Scientist: How can a nanobody grip a surface where oily side chains sit beside acidic ones that are costly to pull away from water? That is the problem at this site on the YcgL domain-containing protein CS022_00620, from Gammaproteobacteria.

The target is: MFCAIYKSSKKDGMYLYVKNKDDFSDVPEVLLSNFGKPQFAMMLNLAKREKLAVVDIEKVRQSLDEEGFFLQMPPLPDQTLAHIRAQNTKL

The starting nanobody is: QLQLVESGGGLVQAGGSLRLSCTASGSTSQMGWFRQGPGKEREFVAYIILLQGLIYYADSVKGRFTISRDNAKNTLYLQMNSLKSEDTAVYYCAAKAPGPGRPQVWGKGTRVTVSS

Modelled complex:
């Protein structure tokens, strides 16, 4: 199974996966409006991979099969304990 | 054949609250609420993509309306708080069955009237 991956023009770190290059017909209009103009990034062969670096590959496969797309949300901003602890140690 | 039945509409005073319900006759992958006010075109209100848990709201209702779903009852809810006269409309439930290329199906609508 191949998919086409697009980068969001509005939100850094957000990616949209679709089954066929340039085919967004299964993507809700409100999602596309929030996502901005899709910027093609790559083709990916999901059949030959066991893992993806940032997302659960099985969730990607399931979303493509059941909804026709997968939206990769950006990683949470660094709100980690390290950041919070740095602020607190100045007190 | 996916069918949607809305309920919960009615007359309410400005500042009041209503909860709309939409029960689906079968499995859905996406559900949402749209509305059509007097003399206006139908507009998006709230939408949920069930598998990924993605939720979207129109700017005009953010912070006042909350979409939610009871999976066991196949029912979508719209909790509408702090209602305004401009929220007066027929509210339509929309959904898609699982799978790519599925048509969006619409309910018959439920009327909400907000009086001043």
């Amino acid at each position: 199974m191949f998919c086409a991956i697009y980068k969001s023009s509005k939100k850094d770190g957000m990616y949209l996966y679709v089954k066929n290059k340039d085919d967004f017909s299964d993507v809700p209009e409100v999602l596309l409006s929030n996502f901005g103009k899709p910027q093609f990034a790559m083709m990916l062969n999901l059949a030959k991979r066991e893992k993806l670096a940032v997302v659960d590959i099985e969730k990607v496969r399931q979303s493509l099969d059941e909804e026709g797309f997968f939206l990769q949300m950006p990683p949470l901003p660094d709100q980690t304990l390290a950041h919070i602890r740095a602020q607190n140690t100045k007190l | 054949q996916l069918q949607l039945v809305e309920s919960g509409g009615g007359l309410v005073q400005a500042g009041g609250s209503l909860r709309l319900s939409c029960t689906a006759s079968g499995s859905t992958s996406q559900m949402g609420w749209f509305r059509q006010g007097p003399g206006k075109e139908r507009e998006f209100v709230a939408y949920i993509i069930l598998l990924q848990g993605l939720i979207y709201y129109a700017d005009s209702v953010k912070g006042r309306f909350t979409i939610s779903r009871d999976n066991a009852k196949n029912t979508l809810y719209l909790q509408m708080n702090s209602l305004k006269s401009e929220d007066t409309a027929v509210y339509y439930c929309a959904a898609k069955a699982p799978g790519p290329g599925r048509p969006q199906v619409w309910g018959k609508g439920t009327r909400v009237t907000v009086s001043s």

Colleague: Every structure and outcome here is a computed prediction, not a measurement. Numbering runs sequentially along each chain, following no antibody scheme.

Scientist: What does Q30M do? The binder's Gln30 only grazes target Asp26, Pro28, Glu67 and Phe69.

Colleague: That candidate is superior by the score and becomes the running best. Met30 rests against target Pro28 and Glu67, and binder Ile49 gains Glu67, though binder Tyr47 leaves target Val30. A flexible nonpolar chain probably suits the proline ring and glutamate's carbon stem better than an amide.

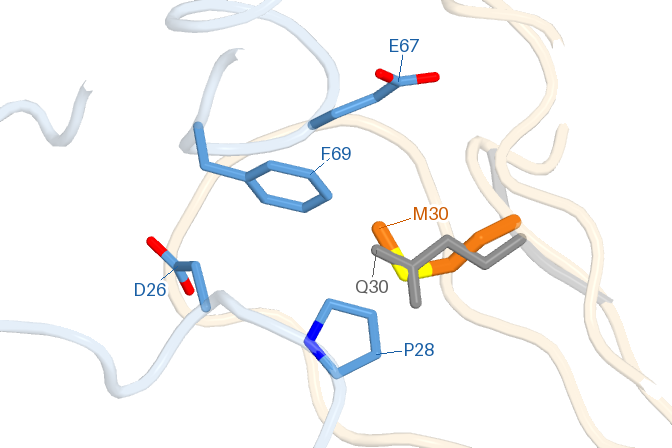
Q30M beside target Asp26, Pro28, Glu67 and Phe69, with the old side chain gray, the new orange and the target's residues blue. Dashes in these pictures mark polar contacts in a single prediction; the text follows the consensus of the predictions, so the two can differ.

Scientist: And P100E, where the binder's proline brushes target Lys19, Asp26 and Asp65?

Colleague: The score is about level, so proline stays. Glu100 forms a salt bridge with Lys19 but lies near the like charge of Asp26, which may cancel the benefit.

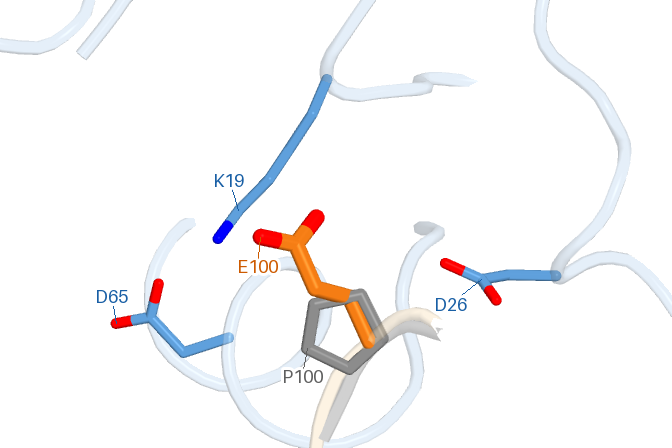
P100E with target Lys19, Asp26 and Asp65.

Scientist: Binder Tyr56 lies against target Val30, Leu31 and Asn34. How does Y56I fare?

Colleague: It is inferior by the score. Ile56 keeps Val30 and Leu31 and meets target Leu91, but loses Asn34, perhaps because it cannot span that helix.

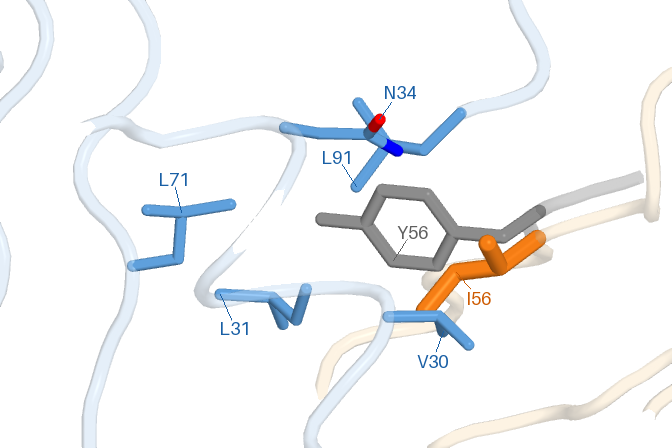
Y56I with target Val30, Leu31, Asn34 and Leu91.

Scientist: What about G99D? The binder's glycine shares a backbone hydrogen bond with target Glu66.

Colleague: Far inferior. The bond survives, binder Met30 gains target Phe69, and binder Pro100 gains target Asp65 and Gly68, while binder Ile49 loses target Pro28. The loop may need glycine's flexibility, or the nearby acids may repel aspartate.

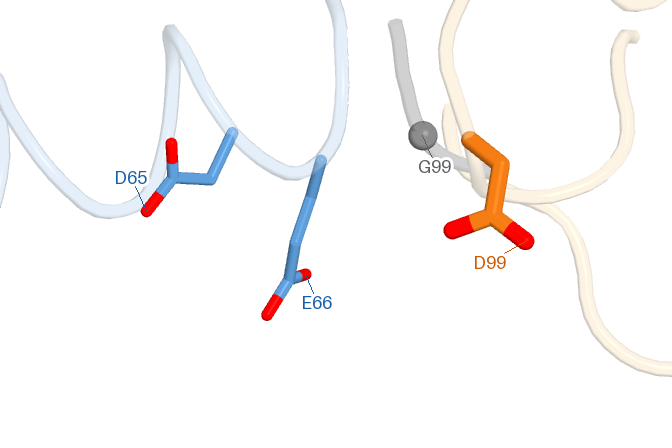
G99D beside target Asp65 and Glu66.

Scientist: Binder Leu50 hydrogen-bonds through its backbone to target Glu67. What comes of L50F?

Colleague: A superior score, so the swap joins Q30M in the running best. Phe50 only skims Glu67, and the contacts don't explain the gain.

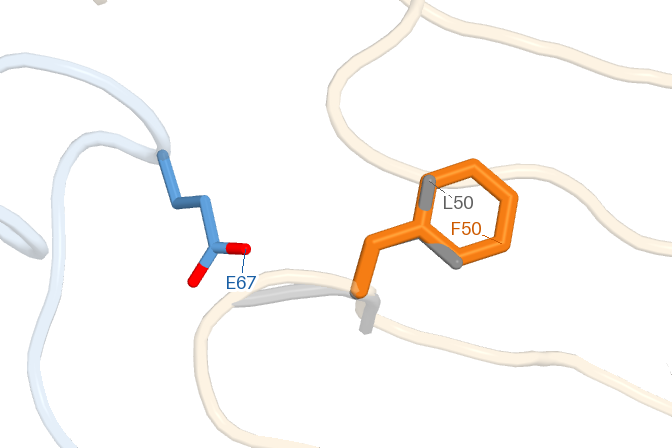
L50F beside target Glu67.

Scientist: And K96I, when the binder's lysine hardly reaches target Ser25 and Asp26?

Colleague: By the score it is far inferior. Its placement on the target is too uncertain to read contacts or a cause from.

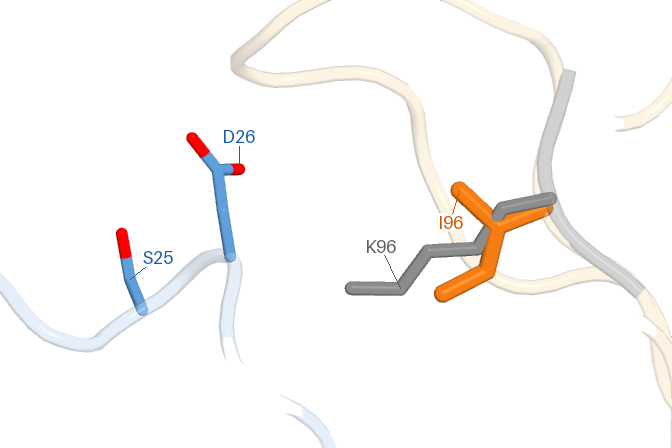
K96I laid onto the earlier design's pose, near target Ser25 and Asp26.

Scientist: Binder Ile49 sits against target Pro28, Glu67 and Phe69. What happens with I49F?

Colleague: The candidate is inferior by a wide margin. Phe49 keeps Pro28 and Phe69 but trades Glu67 for target Leu31, while binder Leu54 picks up target Met73. The ring may be too bulky to settle where isoleucine does.

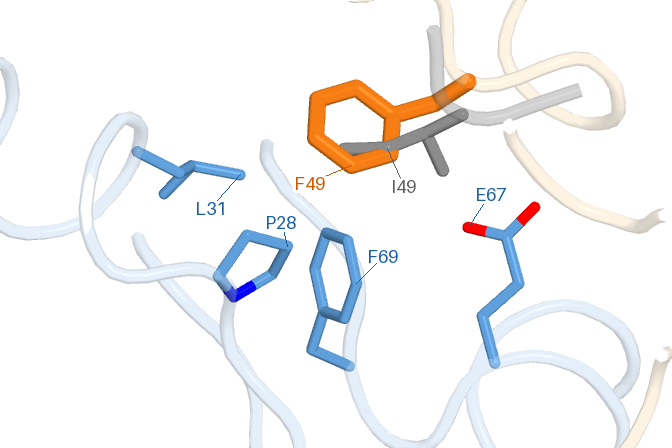
I49F among target Pro28, Leu31, Glu67 and Phe69.

Scientist: How about M30T, given that binder Met30 leans on target Pro28 and Glu67?

Colleague: It comes out far inferior. Thr30 merely grazes target Pro28 and Phe69, and the binder shifts. Its Ile49 loses Pro28 and Glu67, its Phe44 slides from target Val30 to Asn34, and its Ser29 hydrogen-bonds to Glu67. Threonine seems too short to fill methionine's space.

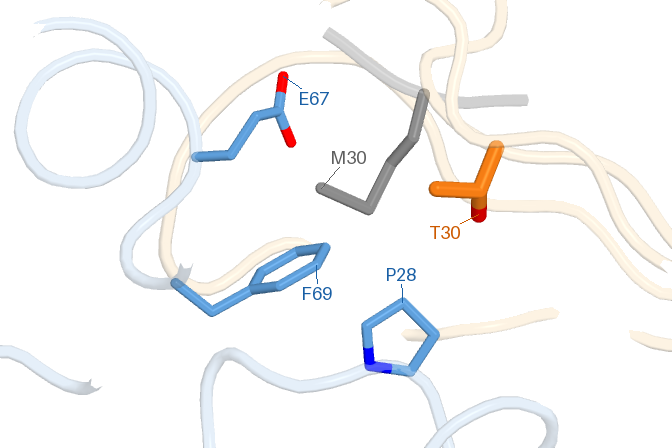
M30T with target Pro28, Glu67 and Phe69.

Scientist: In the running best, binder Pro100 rests on target Lys19. What does P100D give?

Colleague: Roughly a tie, so it isn't adopted. Asp100 makes a salt bridge with Lys19 and a backbone hydrogen bond with target Asp65, but repulsion from target Asp26 may again offset the gains.

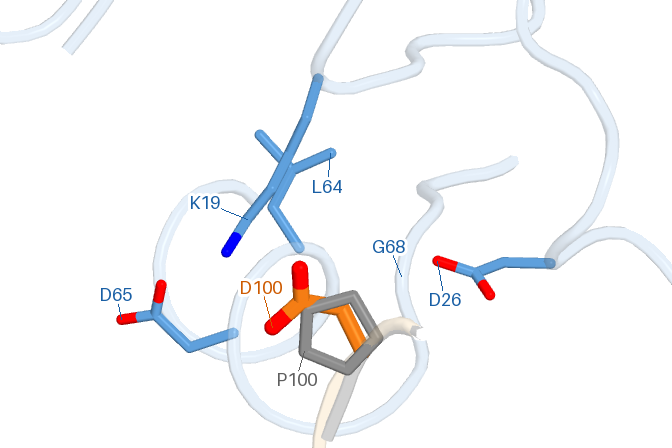
P100D near target Lys19, Asp26 and Asp65.

Scientist: And Y56V, replacing the binder ring that covers target Val30, Leu31 and Asn34?

Colleague: The score is inferior. Val56 scarcely reaches any of them, which suggests that length matters here.

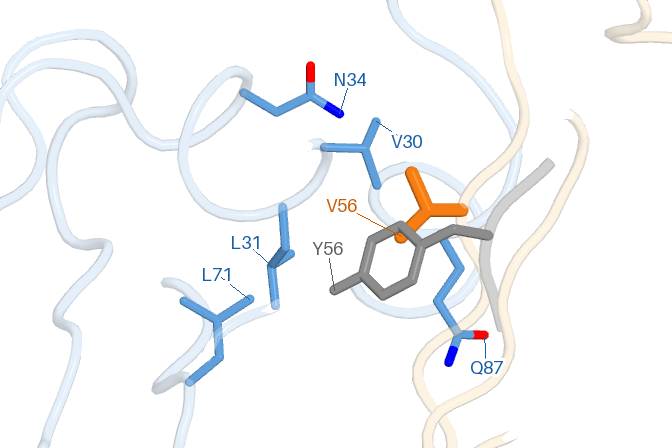
Y56V near target Val30, Leu31 and Asn34.

Scientist: What of K96S, at the binder lysine that skirts target Ser25 and Asp26?

Colleague: Far inferior by the score. Ser96 has no lasting contact with the target. Lysine might offer longer-range attraction to this acidic surface or support its own loop, but its faint contacts don't settle that.

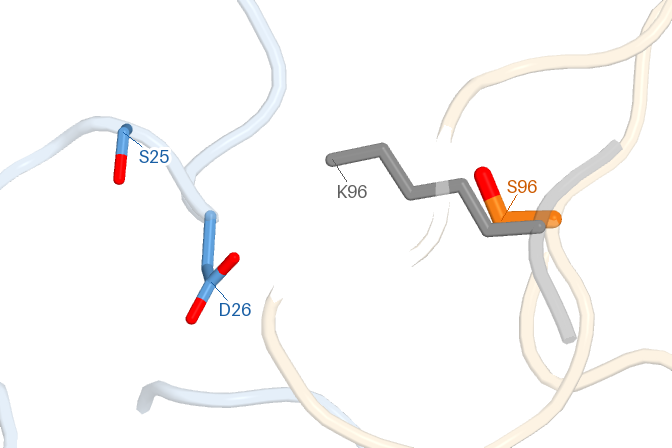
K96S with target Ser25 and Asp26.

Scientist: P100L replaces the binder proline lying on target Lys19. How does that compare?

Colleague: It is greatly inferior. Leu100 lies against target Asp26 and Glu67 instead. Binder Tyr47 regains target Val30, but binder Ile49 loses target Pro28 and Glu67, and binder Leu51 loses its backbone bond to Glu67. Since both acids are tolerated, I suspect misplaced greasy bulk rather than a need for proline.

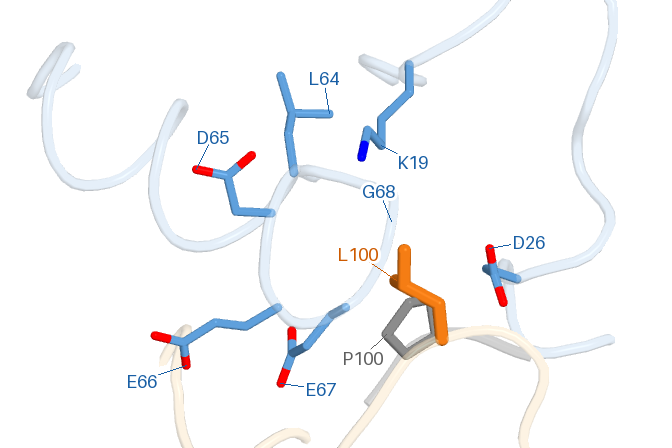
P100L, with the old binder laid onto the new pose, near target Lys19, Asp26 and Glu67.

Scientist: Y56F removes the hydroxyl from the binder tyrosine on target Val30, Leu31 and Asn34. What follows?

Colleague: An inferior candidate by the score. Phe56 holds Val30 and Leu31 but not Asn34, so the hydroxyl probably supplies the reach to that polar residue.

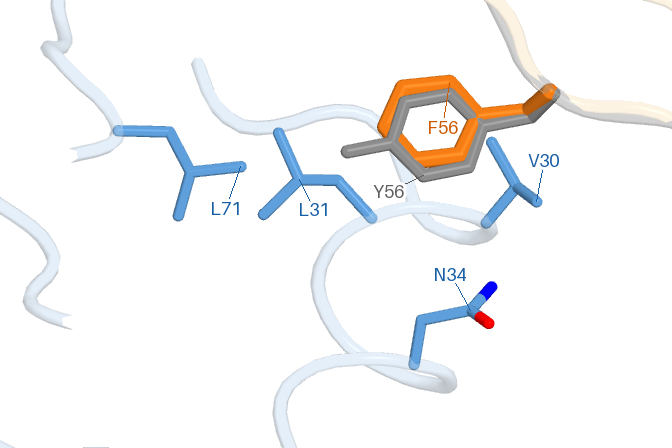
Y56F beside target Val30, Leu31, Asn34 and Leu71.

Scientist: And I49L, where the binder's isoleucine meets target Pro28, Glu67 and Phe69?

Colleague: That swap proves far inferior. Leu49 contacts target Leu31, Phe69 and Leu71, and the binder moves: its Met30 and its Leu51 backbone let go of Glu67, and its Tyr47 leaves Pro28. Leucine matches isoleucine in size, so shape appears to matter.

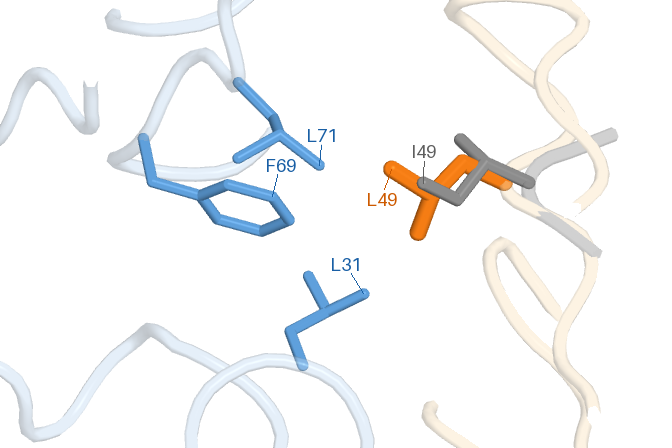
I49L, with the old binder laid onto the new pose, beside target Leu31, Phe69 and Leu71.

Scientist: Binder Arg102 makes only glancing contact with target Asp26. What does R102Q do?

Colleague: The score hardly moves, and arginine stays. Gln102 touches Asp26 just as lightly, so this charge seems to contribute little.

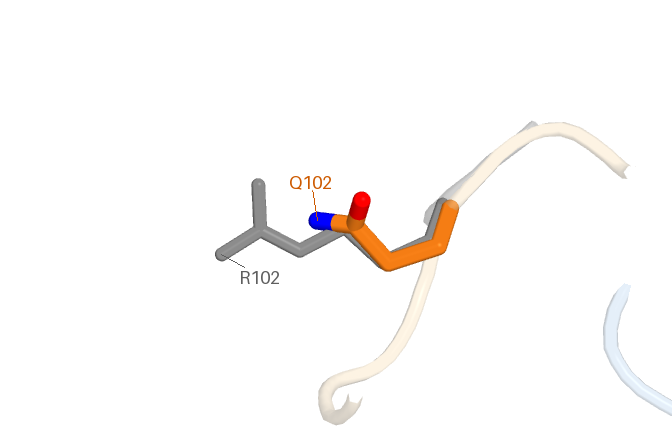
R102Q, with no target residue close enough to draw.

Scientist: How does L54T fare? Binder Leu54 sits on target Leu71.

Colleague: It is inferior to the running best. Thr54 meets target Met73 instead, and the binder shifts. Despite new contacts elsewhere, its Met30, Phe44 and Tyr47 lose target Glu67, Val30 and Pro28, respectively. The leucine pair may help fix the orientation.

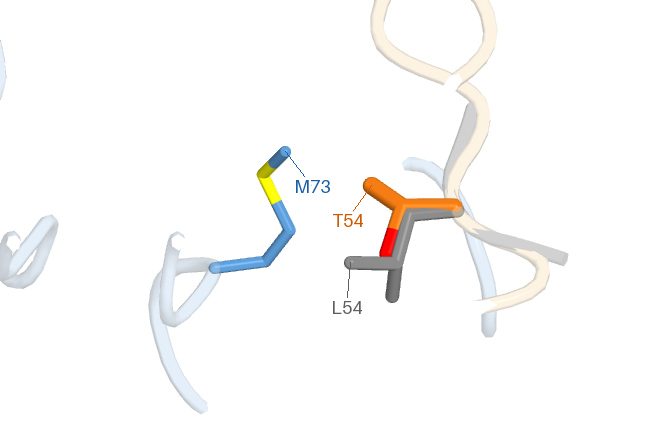
L54T, with the old binder laid onto the new pose, near target Met73.

Scientist: Binder Gly101 hydrogen-bonds through its backbone to target Asp26. What about G101H?

Colleague: About even, so glycine remains. His101 keeps the bond, presumably because it needs no particular side chain.

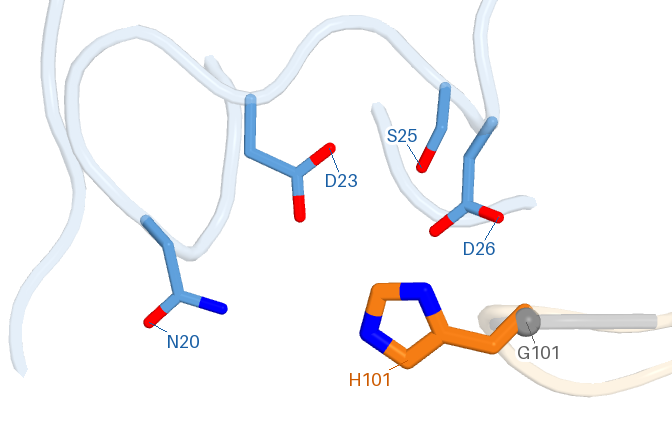
G101H near target Asn20, Asp23, Ser25 and Asp26.

Scientist: And L51I? Binder Leu51 lies along target Gln62, Ser63, Glu66 and Glu67, with a backbone bond to Glu67.

Colleague: By the score, that is inferior. Ile51 retains the bond and most of the packing but loses Ser63. Branching nearer the backbone probably fits this helix less well.

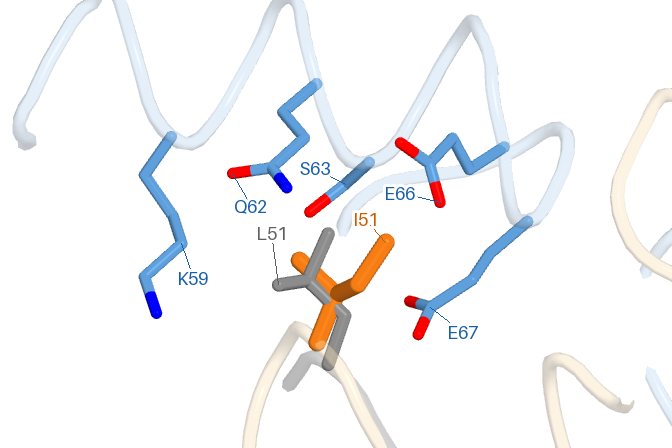
L51I along target Gln62, Ser63, Glu66 and Glu67.

Scientist: What does G101R do at the binder glycine bonded to target Asp26?

Colleague: It leaves the score essentially unchanged and isn't kept. Arg101 makes the same backbone bond without adding a salt bridge, so its charge apparently goes unused.

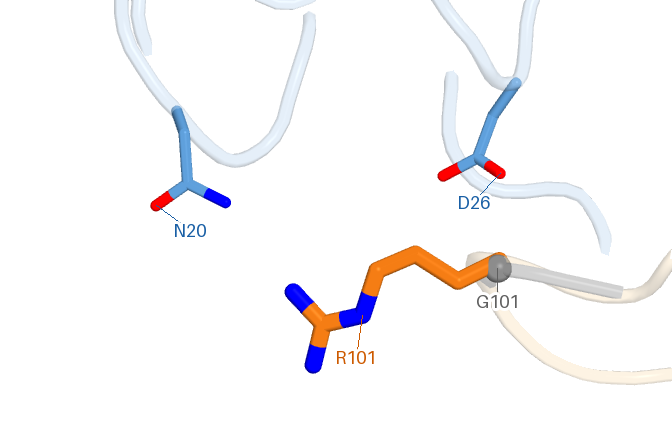
G101R near target Asn20 and Asp26.

Scientist: Which design is best overall?

Colleague: The one carrying Q30M and L50F. It is far superior to the start by the score, and its interface is predicted with moderate confidence.

Its sequence is: QLQLVESGGGLVQAGGSLRLSCTASGSTSMMGWFRQGPGKEREFVAYIIFLQGLIYYADSVKGRFTISRDNAKNTLYLQMNSLKSEDTAVYYCAAKAPGPGRPQVWGKGTRVTVSS

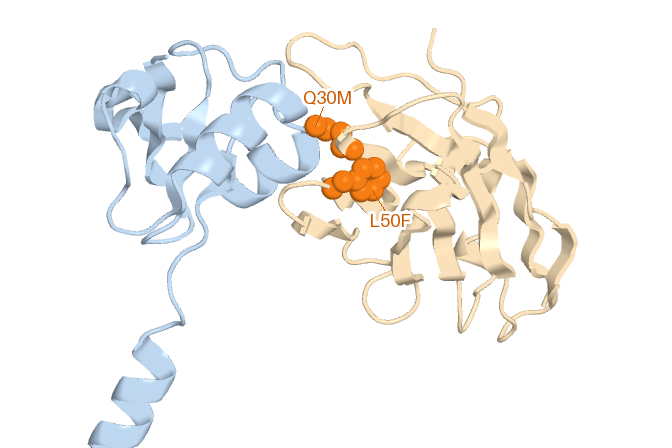
The final complex, target pale blue and binder pale orange, with the side chains changed by Q30M and L50F as orange spheres.

Scientist: So what does this target want from a binder?

Colleague: The predictions favor closely fitted, largely nonpolar side chains: binder Met30 and Ile49 over target Pro28 and Glu67, binder Leu51 along the helix around target Ser63, binder Leu54 on target Leu71, and binder Tyr56 spanning target Val30 to Asn34. They also favor binder Phe50, Lys96 and Gly99, for less clear reasons. Binder Gln52 supplies modelled hydrogen bonds to target Glu67 and the backbone of target Phe69 and Leu71, though no swap tests it.

Binder positions 101 and 102 tolerate the polar swaps tried, and 100 tolerates acids, all without clear gain. The predictions argue against shortening binder residues 30, 54 or 56, reshaping 49 or 51, replacing Lys96, or putting aspartate at 99 or leucine at 100.